# Side-chain changes in a nanobody modelled against Comamonas shikimate kinase

The chemical problem at this site on Comamonas shikimate kinase is to satisfy polar and nonpolar groups at close quarters. Much of the surface consists of loops and short helical stretches, where leucines and prolines lie among charged side chains and exposed backbone. The binder is a nanobody of 125 residues. All structures and outcomes described here are model-based predictions, untested by experiment.

Target sequence: MPTRSIVIFGPRGCGKASQAARLQQHFGLSKVYDTDCEGLTSARQLPRHDTLILANTQPQHCPVRSMSFEQAVRQMAQAPNHAHG

Starting nanobody sequence: QVQLVESGGGVVQPGRSLRLSCAASGSGYFILETGWYRQAPGKQRELVASIATLSDRTNYADSVKGRFTISRDNSKNTMYLQMNSLKPEDTAVYYCYAKAYNLDDEDYDDDYDYWGQGTQVTVSS

Here is the predicted structure of the unmutated complex.
Amino acid sequence: MPTRSIVIFGPRGCGKASQAARLQQHFGLSKVYDTDCEGLTSARQLPRHDTLILANTQPQHCPVRSMSFEQAVRQMAQAPNHAHG
Amino acid sequence: QVQLVESGGGVVQPGRSLRLSCAASGSGYFILETGWYRQAPGKQRELVASIATLSDRTNYADSVKGRFTISRDNSKNTMYLQMNSLKPEDTAVYYCYAKAYNLDDEDYDDDYDYWGQGTQVTVSS
Repeated sequence: MPTRSIVIFGPRGCGKASQAARLQQHFGLSKVYDTDCEGLTSARQLPRHDTLILANTQPQHCPVRSMSFEQAVRQMAQAPNHAHG
Repeated sequence: QVQLVESGGGVVQPGRSLRLSCAASGSGYFILETGWYRQAPGKQRELVASIATLSDRTNYADSVKGRFTISRDNSKNTMYLQMNSLKPEDTAVYYCYAKAYNLDDEDYDDDYDYWGQGTQVTVSS
């Protein structure tokens, strides 16, 4: 079963795009969808699985789970080894 | 379902300003994009301005850039269109618009388009 996508939200320029690879590894996701670069104007563009979705605002009523970038960074800081080795 | 209610239309002289408001209400939806379209008599409905809800990116028709500004107040679930330096060619019925998922639809295959009833803006001497 593919991992469910997650929306990571935070103000433009907060660092979420530069940390995307770490976030992908932390949540076990193989794809990135940056709404600032690619837009989101259709239901079919909202990836439900295996995707780190980057947003500039907290989603309202979004069917995909979400977490603030700040909270995600705190989780990564508490996680054991990235498993890079 | 989404209901959209516009206000703020009217008759004004060229060069003046109007501010349109669109209040969204209802439940069971996730709005992807919202904005304003307009339709003059005998013309096709055209996009005026839009804003994407996750990215906050805006898009404007070339004919209104620099004169119109779209904004949102999320605490009131309301969207605004500030229309400055109005011209006779801005005369049209303006429609509030939202593209949204219906959260009760487990499929998520298609967006649904929601429209307000429209508000008339007339710019004439």

Numbering is sequential along each chain and follows no antibody scheme. Every change is to the nanobody, and each variant is built on and compared with the best design so far, called the incumbent.

(1) Should tyrosine 29 be changed to glutamate and leucine 103 to serine, predicted recognition of the target improves greatly. In CDR1, Tyr29 grazes target His61, and Glu29 only brushes His61 and Gln60. In CDR3, Leu103 rests against target His61 and Pro63, whereas Ser103 keeps no steady contact. These contacts do not explain the gain. Both changes pass into the new incumbent.

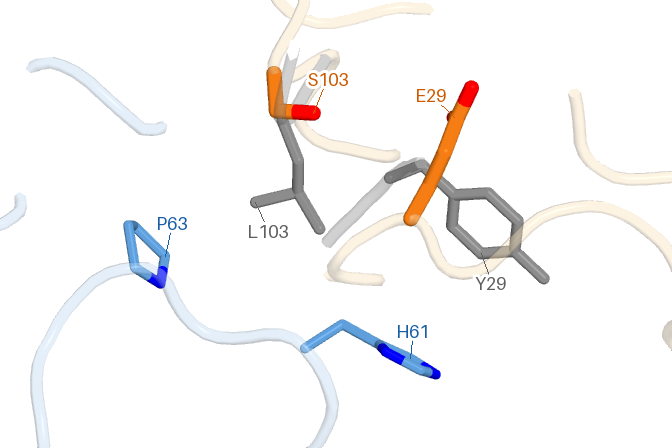
Leucine 103 to serine and tyrosine 29 to glutamate near target His61 and Pro63, with old side chains gray, new ones orange and target residues blue. Throughout, dashed lines are the polar contacts of just the one model drawn; a bond that most other predictions lack is treated as absent in the text.

(2) If the binder takes on serine 55 to asparagine and aspartate 109 to asparagine, its engagement will likely be impaired. In CDR2, Asn55 keeps the serine's backbone hydrogen bonds to target Arg12 and Asn56 and adds a bond to the Thr35 backbone, but binder Leu54 and Asp56 lose contact with target Thr35 and Thr57, respectively. In CDR3, neutral Asn109 withdraws from target Arg44, perhaps for lack of charge attraction. The incumbent stands.

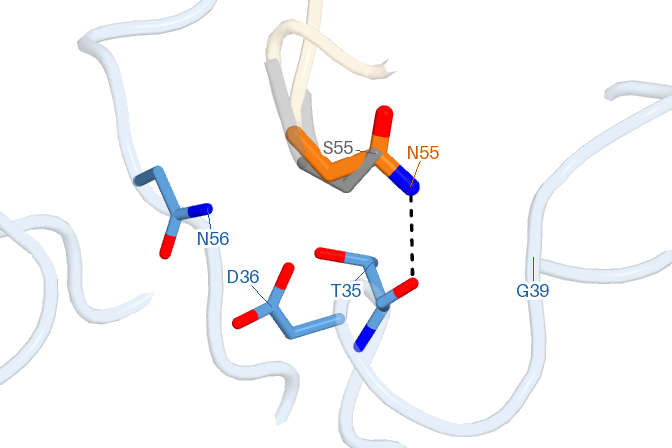
Serine 55 to asparagine, with target Thr35, Asp36, Gly39 and Asn56.

(3) In the variant with arginine 57 to phenylalanine and tyrosine 108 to threonine, the modelled interaction is weakened. Arg57 of CDR2 lies against target Asp36 and hydrogen-bonds to its backbone. Phe57 touches Asp36 and Arg12 but offers neither a side-chain donor nor a positive charge. In CDR3, the short Thr108 gives up the tyrosine's contact with target Arg48. Either loss could matter, and neither change is kept.

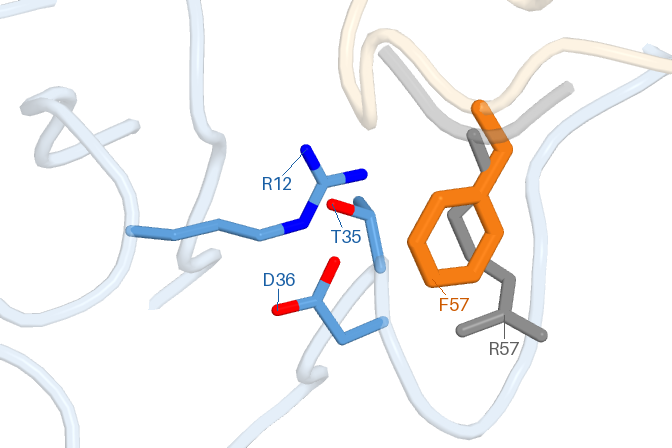
Arginine 57 to phenylalanine, with target Arg12, Thr35 and Asp36.

(4) The changes are glycine 28 to asparagine and aspartate 56 to glycine, and the predicted verdict is destabilizing for binding. Asn28 in CDR1 makes fuller contact with target His61, but Gly56 in CDR2 has no side chain to lay against target Thr57. That loss, or a more flexible loop, may outweigh the addition. The incumbent remains.

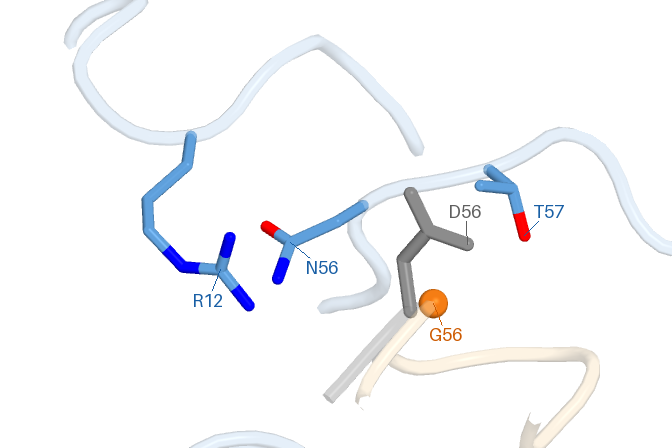
Aspartate 56 to glycine, with target Arg12, Asn56 and Thr57.

(5) Should alanine 52 be changed to glutamine and aspartate 56 to leucine, recognition is expected to improve. Ala52 in CDR2 has no steady partner, whereas the longer Gln52 reaches target Gly39 and Thr41 and hydrogen-bonds to the Leu40 backbone. Leu56 keeps the contact with target Thr57, plausibly suiting its methyl group better than a carboxylate does. Binder Arg57 also gains contact with target Gly39, and framework Asn74 bonds to target Thr57. Both changes are carried forward.

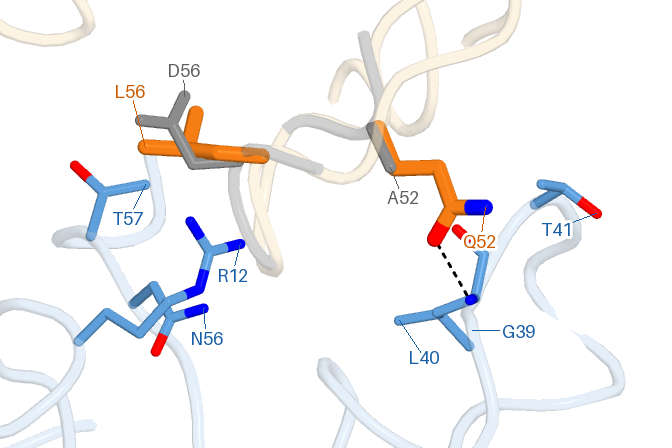
Alanine 52 to glutamine and aspartate 56 to leucine, with target Arg12, Gly39, Leu40, Thr41, Asn56 and Thr57.

(6) If the binder takes on glutamate 29 to tyrosine and glutamine 52 to alanine, engagement will likely be severely impaired. Both restore starting residues. Position 29 stays at the fringe of target Gln60 and His61, while Ala52 forfeits the glutamine's contacts and hydrogen bond, and binder Arg57 leaves target Gly39. This suggests that Gln52 is useful, although position 29 may contribute too. The incumbent is retained.

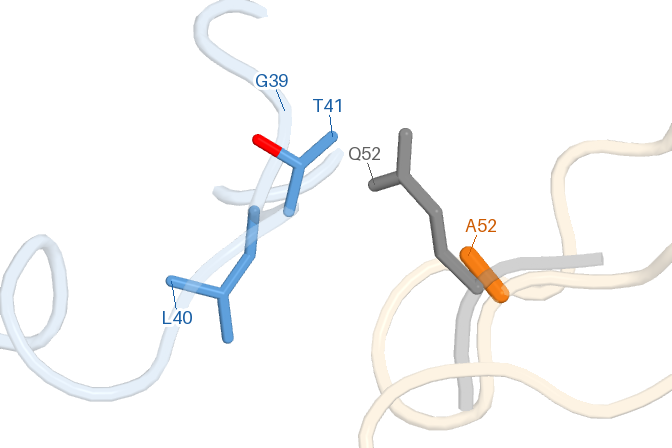
Glutamine 52 to alanine, with target Gly39, Leu40 and Thr41.

(7) With phenylalanine 30 to leucine and threonine 53 to glutamine, the computed interaction is weakened. The Phe30 ring in CDR1 spans target His61, Cys62 and Pro63, but the smaller Leu30 holds only Cys62. Gln53 in CDR2, like the threonine, merely skims target Thr57, and neighbouring Gln52 loses its bond to the target Leu40 backbone. A broad ring seems to cover this patch better. Neither change is adopted.

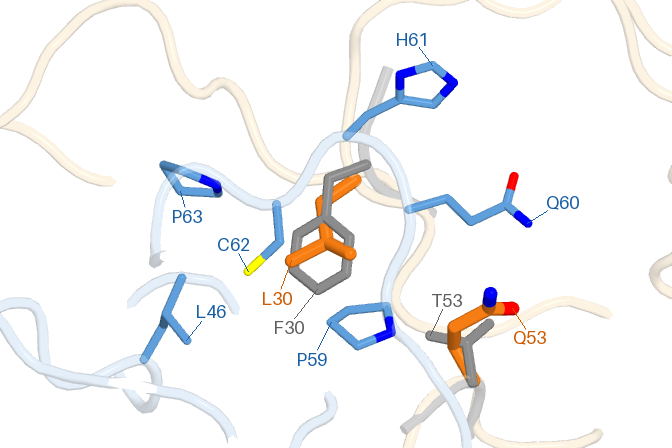
Phenylalanine 30 to leucine and threonine 53 to glutamine, with target Leu46 and Pro59 through Pro63.

(8) For leucine 32 to phenylalanine with arginine 57 to aspartate, the predicted verdict is strongly destabilizing. Leu32 in CDR1 sits against target Leu40, Ser42 and Ala43, while the bulkier Phe32 meets Leu40 and Thr41. Asp57 loses the arginine's hydrogen bonds to the backbone of target Asp36 and Cys37 and only brushes Arg12. A short acid is probably a poor partner for this acidic stretch. The incumbent stands.

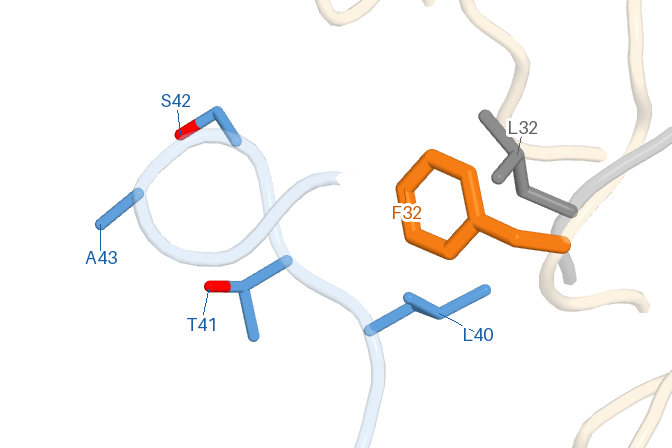
Leucine 32 to phenylalanine, with target Leu40, Thr41, Ser42 and Ala43.

(9) Should leucine 54 be changed to alanine and leucine 56 to tyrosine, predicted recognition deteriorates sharply, and no reliable binding arrangement emerges. In the incumbent, Leu54 of CDR2 nestles among target Leu40, Ala55 and Pro59 while its backbone pairs with target Asn56 and Thr57. Alanine would leave that nonpolar space underfilled, and tyrosine might fit poorly against target Thr57. Both changes are discarded.

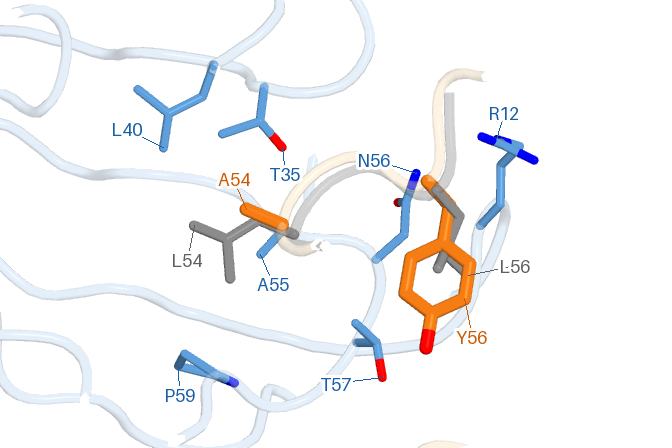
Leucine 54 to alanine and leucine 56 to tyrosine, laid onto the earlier design's pose, with target Thr35, Leu40, Ala55, Thr57 and Pro59.

(10) If the binder takes on serine 55 to histidine and leucine 56 to phenylalanine, engagement will likely be greatly impaired. The complex cannot be modelled with confidence. The incumbent's Ser55 lies against target Thr35, its backbone bonded to target Arg12 and Asn56, and adjacent rings may crowd this close approach. The incumbent is unchanged.

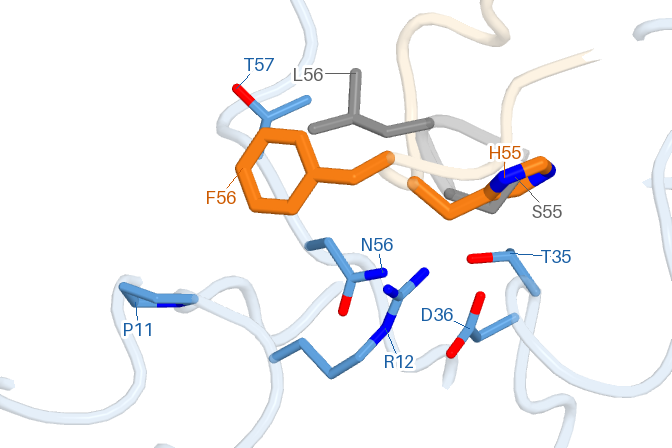
Serine 55 to histidine and leucine 56 to phenylalanine, with target Arg12, Thr35, Asp36, Asn56 and Thr57.

(11) In the variant with threonine 53 to serine and tyrosine 101 to leucine, the modelled interaction is strengthened. Ser53 remains marginal to target Thr57, and Leu101 in CDR3 keeps the tyrosine's nonpolar partners, target Ala43 and Pro63. Binder Leu32 gains target Thr41, while binder Arg57 loses Gly39 and binder Asp111 loses its bond to Ser42. Leucine may fit more compactly, but the contacts give no clear explanation. This variant becomes the incumbent.

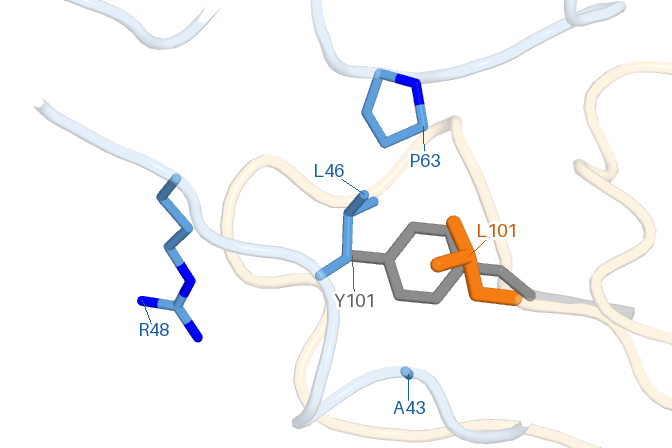
Tyrosine 101 to leucine, with target Ala43, Leu46, Arg48 and Pro63.

(12) The changes are arginine 57 to threonine and aspartate 111 to arginine, and the computed verdict is strongly destabilizing. Thr57 in the binder no longer reaches target Asp36. In CDR3, Arg111 extends the aspartate's bond with the target Ala43 backbone to Leu40 and Thr41, but binder Gln52 loses its own bond to Leu40 and binder Asp109 leaves target Arg44. The new bonds may come at the expense of existing ones. Neither change is kept.

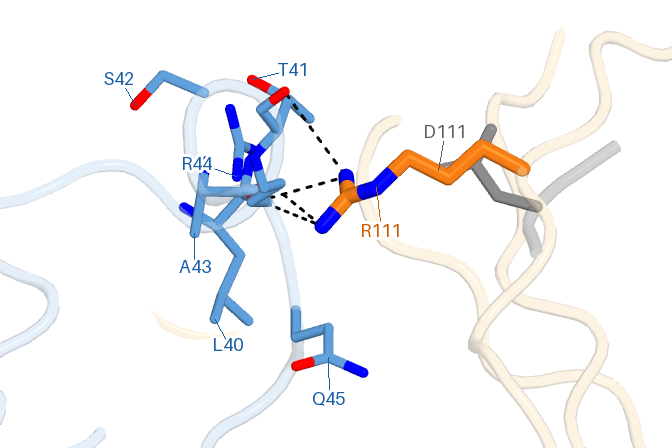
Aspartate 111 to arginine, with target Leu40 through Gln45.

(13) Should leucine 54 be changed to tyrosine and serine 103 to leucine, recognition is expected to deteriorate greatly, leaving no dependable pose. Tyrosine would push a large ring and a hydroxyl into the space bounded by target Thr35, Leu40, Ala55 and Pro59. Leu103 replaces a serine that only grazes target His61 and undoes part of variant 1, so it may share responsibility. The incumbent remains.

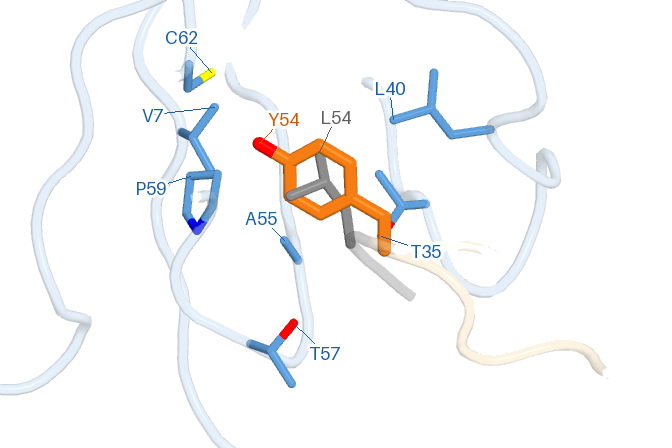
Leucine 54 to tyrosine, with target Val7, Thr35, Leu40, Ala55, Pro59 and Cys62.

(14) If the binder takes on glutamate 29 to phenylalanine and leucine 54 to phenylalanine, engagement will likely be much impaired. Phe29 only skims target His61. Phe54 keeps the leucine's nonpolar contacts and also reaches target Val7, Leu46 and Cys62, yet its backbone bond to target Thr57 disappears, and binder Leu32 parts from target Leu40. The ring may fit only by displacing its surroundings. Both changes are dropped.

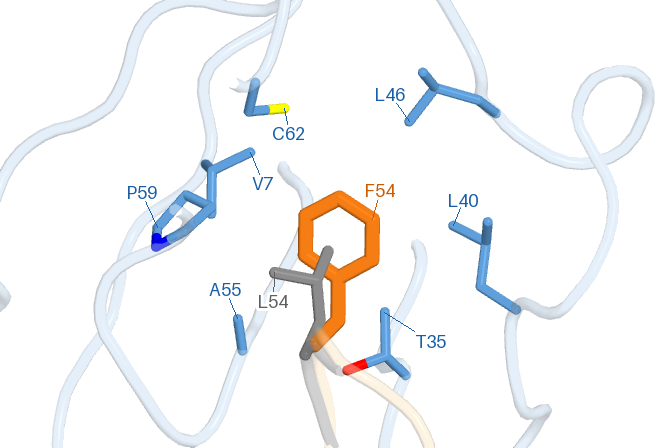
Leucine 54 to phenylalanine, with target Val7, Thr35, Leu40, Leu46, Ala55, Pro59 and Cys62.

(15) With glutamine 52 to arginine and serine 55 to arginine, the predicted interaction is greatly weakened, and the nanobody has no trustworthy placement. Although target Asp36 and Glu38 offer negative charge nearby, the long side chains may be unable to reproduce the glutamine's bond to the target Leu40 backbone or the serine's close fit at target Thr35. The incumbent stands.

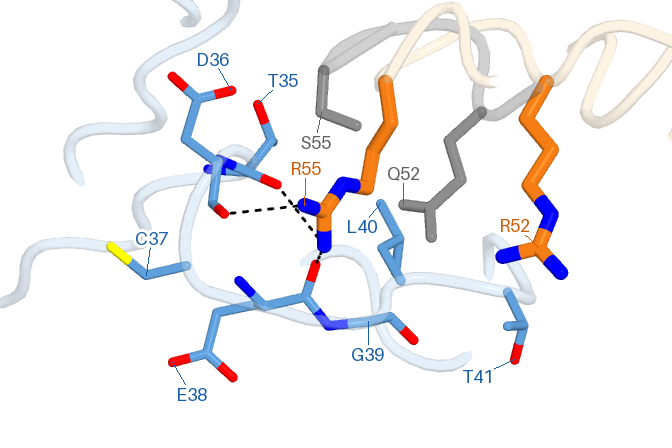
Serine 55 to arginine and glutamine 52 to arginine, with target Thr35 through Thr41.

(16) For leucine 32 to arginine with aspartate 110 to alanine, the predicted verdict is strongly destabilizing. Arg32 bonds to the target Leu40 backbone but gives up the leucine's contacts with Ser42 and Ala43. Binder Gln52 loses its bond to Leu40, suggesting competition, and both it and binder Glu33 leave target Thr41. Ala110 in CDR3 sheds only a faint touch on target Ala43. Neither change is retained.

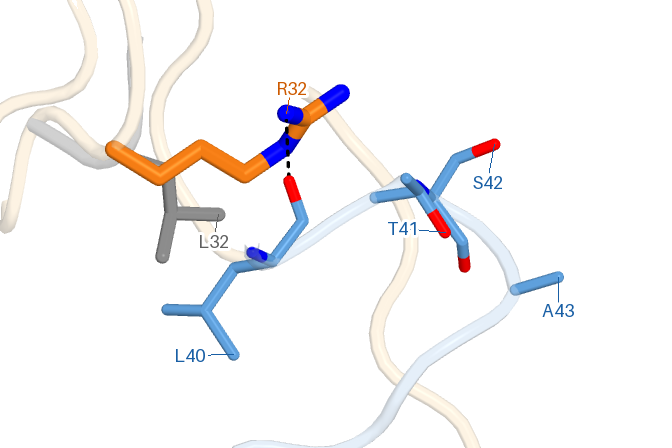
Leucine 32 to arginine, with target Leu40, Thr41, Ser42 and Ala43.

(17) Should leucine 54 be changed to threonine and aspartate 111 to leucine, computed recognition deteriorates sharply, with no convincing complex. Threonine is shorter and more polar than the leucine seated among target Leu40, Ala55 and Pro59, and Leu111 has no side-chain group to replace the aspartate's bond to the target Ala43 backbone. Either could be responsible, and the incumbent remains.

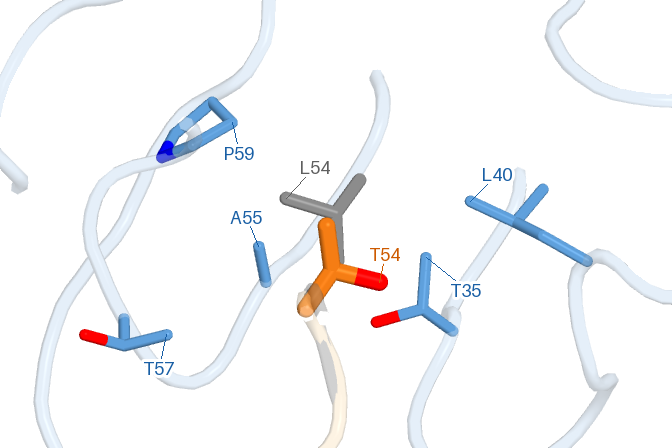
Leucine 54 to threonine, with target Thr35, Leu40, Ala55, Thr57 and Pro59.

(18) If the binder takes on serine 55 to glycine and aspartate 111 to lysine, engagement will likely be severely impaired. Gly55 bonds through its backbone to target Thr35 and Asn56 but loses Arg12, and binder Leu54 loses its backbone bond to target Thr57. Lys111 scarcely reaches target Ala43. A looser CDR2 and a positive charge near the target's arginines are both plausible causes. Neither change is adopted.

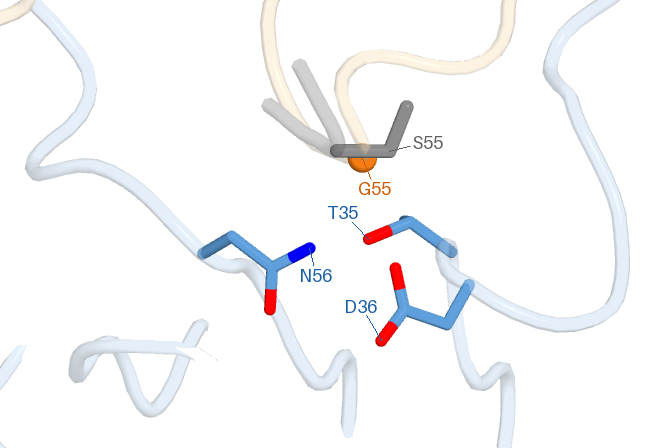
Serine 55 to glycine, with target Thr35, Asp36 and Asn56.

The best design overall is variant 11, which has a confidently modelled interface and is predicted to bind far better than the starting nanobody. It carries the new residues Glu29, Gln52, Ser53, Leu56, Leu101 and Ser103.

Final nanobody sequence: QVQLVESGGGVVQPGRSLRLSCAASGSGEFILETGWYRQAPGKQRELVASIQSLSLRTNYADSVKGRFTISRDNSKNTMYLQMNSLKPEDTAVYYCYAKALNSDDEDYDDDYDYWGQGTQVTVSS

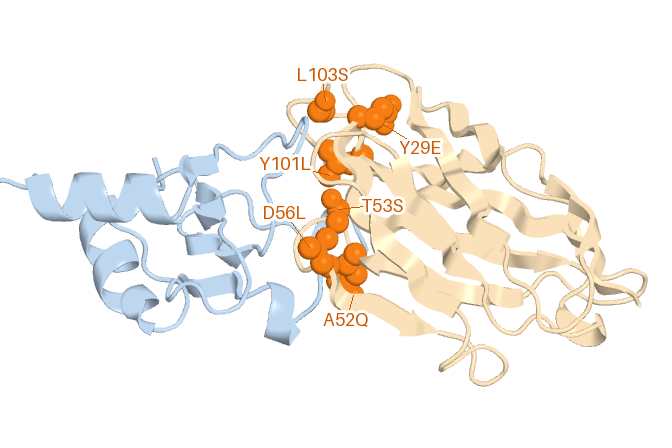
The whole final complex, with the target pale blue, the binder pale orange and side chains that differ from the start as orange spheres.

Because changes come in pairs, the preference at any single position is an inference. The predictions favor a CDR2 that pairs closely with the target backbone and places a medium-sized nonpolar side chain, Leu54, among target Thr35, Leu40, Ala55 and Pro59. Around it they favor a small Ser55 against target Thr35, Leu56 against target Thr57, a Gln52 that reaches the target Leu40 backbone, and a long, positive Arg57 beside target Asp36.

In CDR1, they favor the Phe30 ring across target His61 to Pro63 and Leu32 along target Leu40 to Ala43. In CDR3, they favor Leu101 against target Ala43 and Pro63, Tyr108 against target Arg48, Asp109 beside Arg44 and salt-bridged to Arg48, and Asp111 at the Ala43 backbone. Polar residues at the peripheral binder positions 29 and 103 accompany a large predicted gain that contacts do not explain.

The predictions disfavor shrinking or enlarging binder Leu54, adding bulk at positions 32 and 55, placing rings at 56, putting glycine at 55 or 56, and removing the charges at 57, 109 and 111. They also disfavor extra contacts that displace the backbone hydrogen bonds already in place.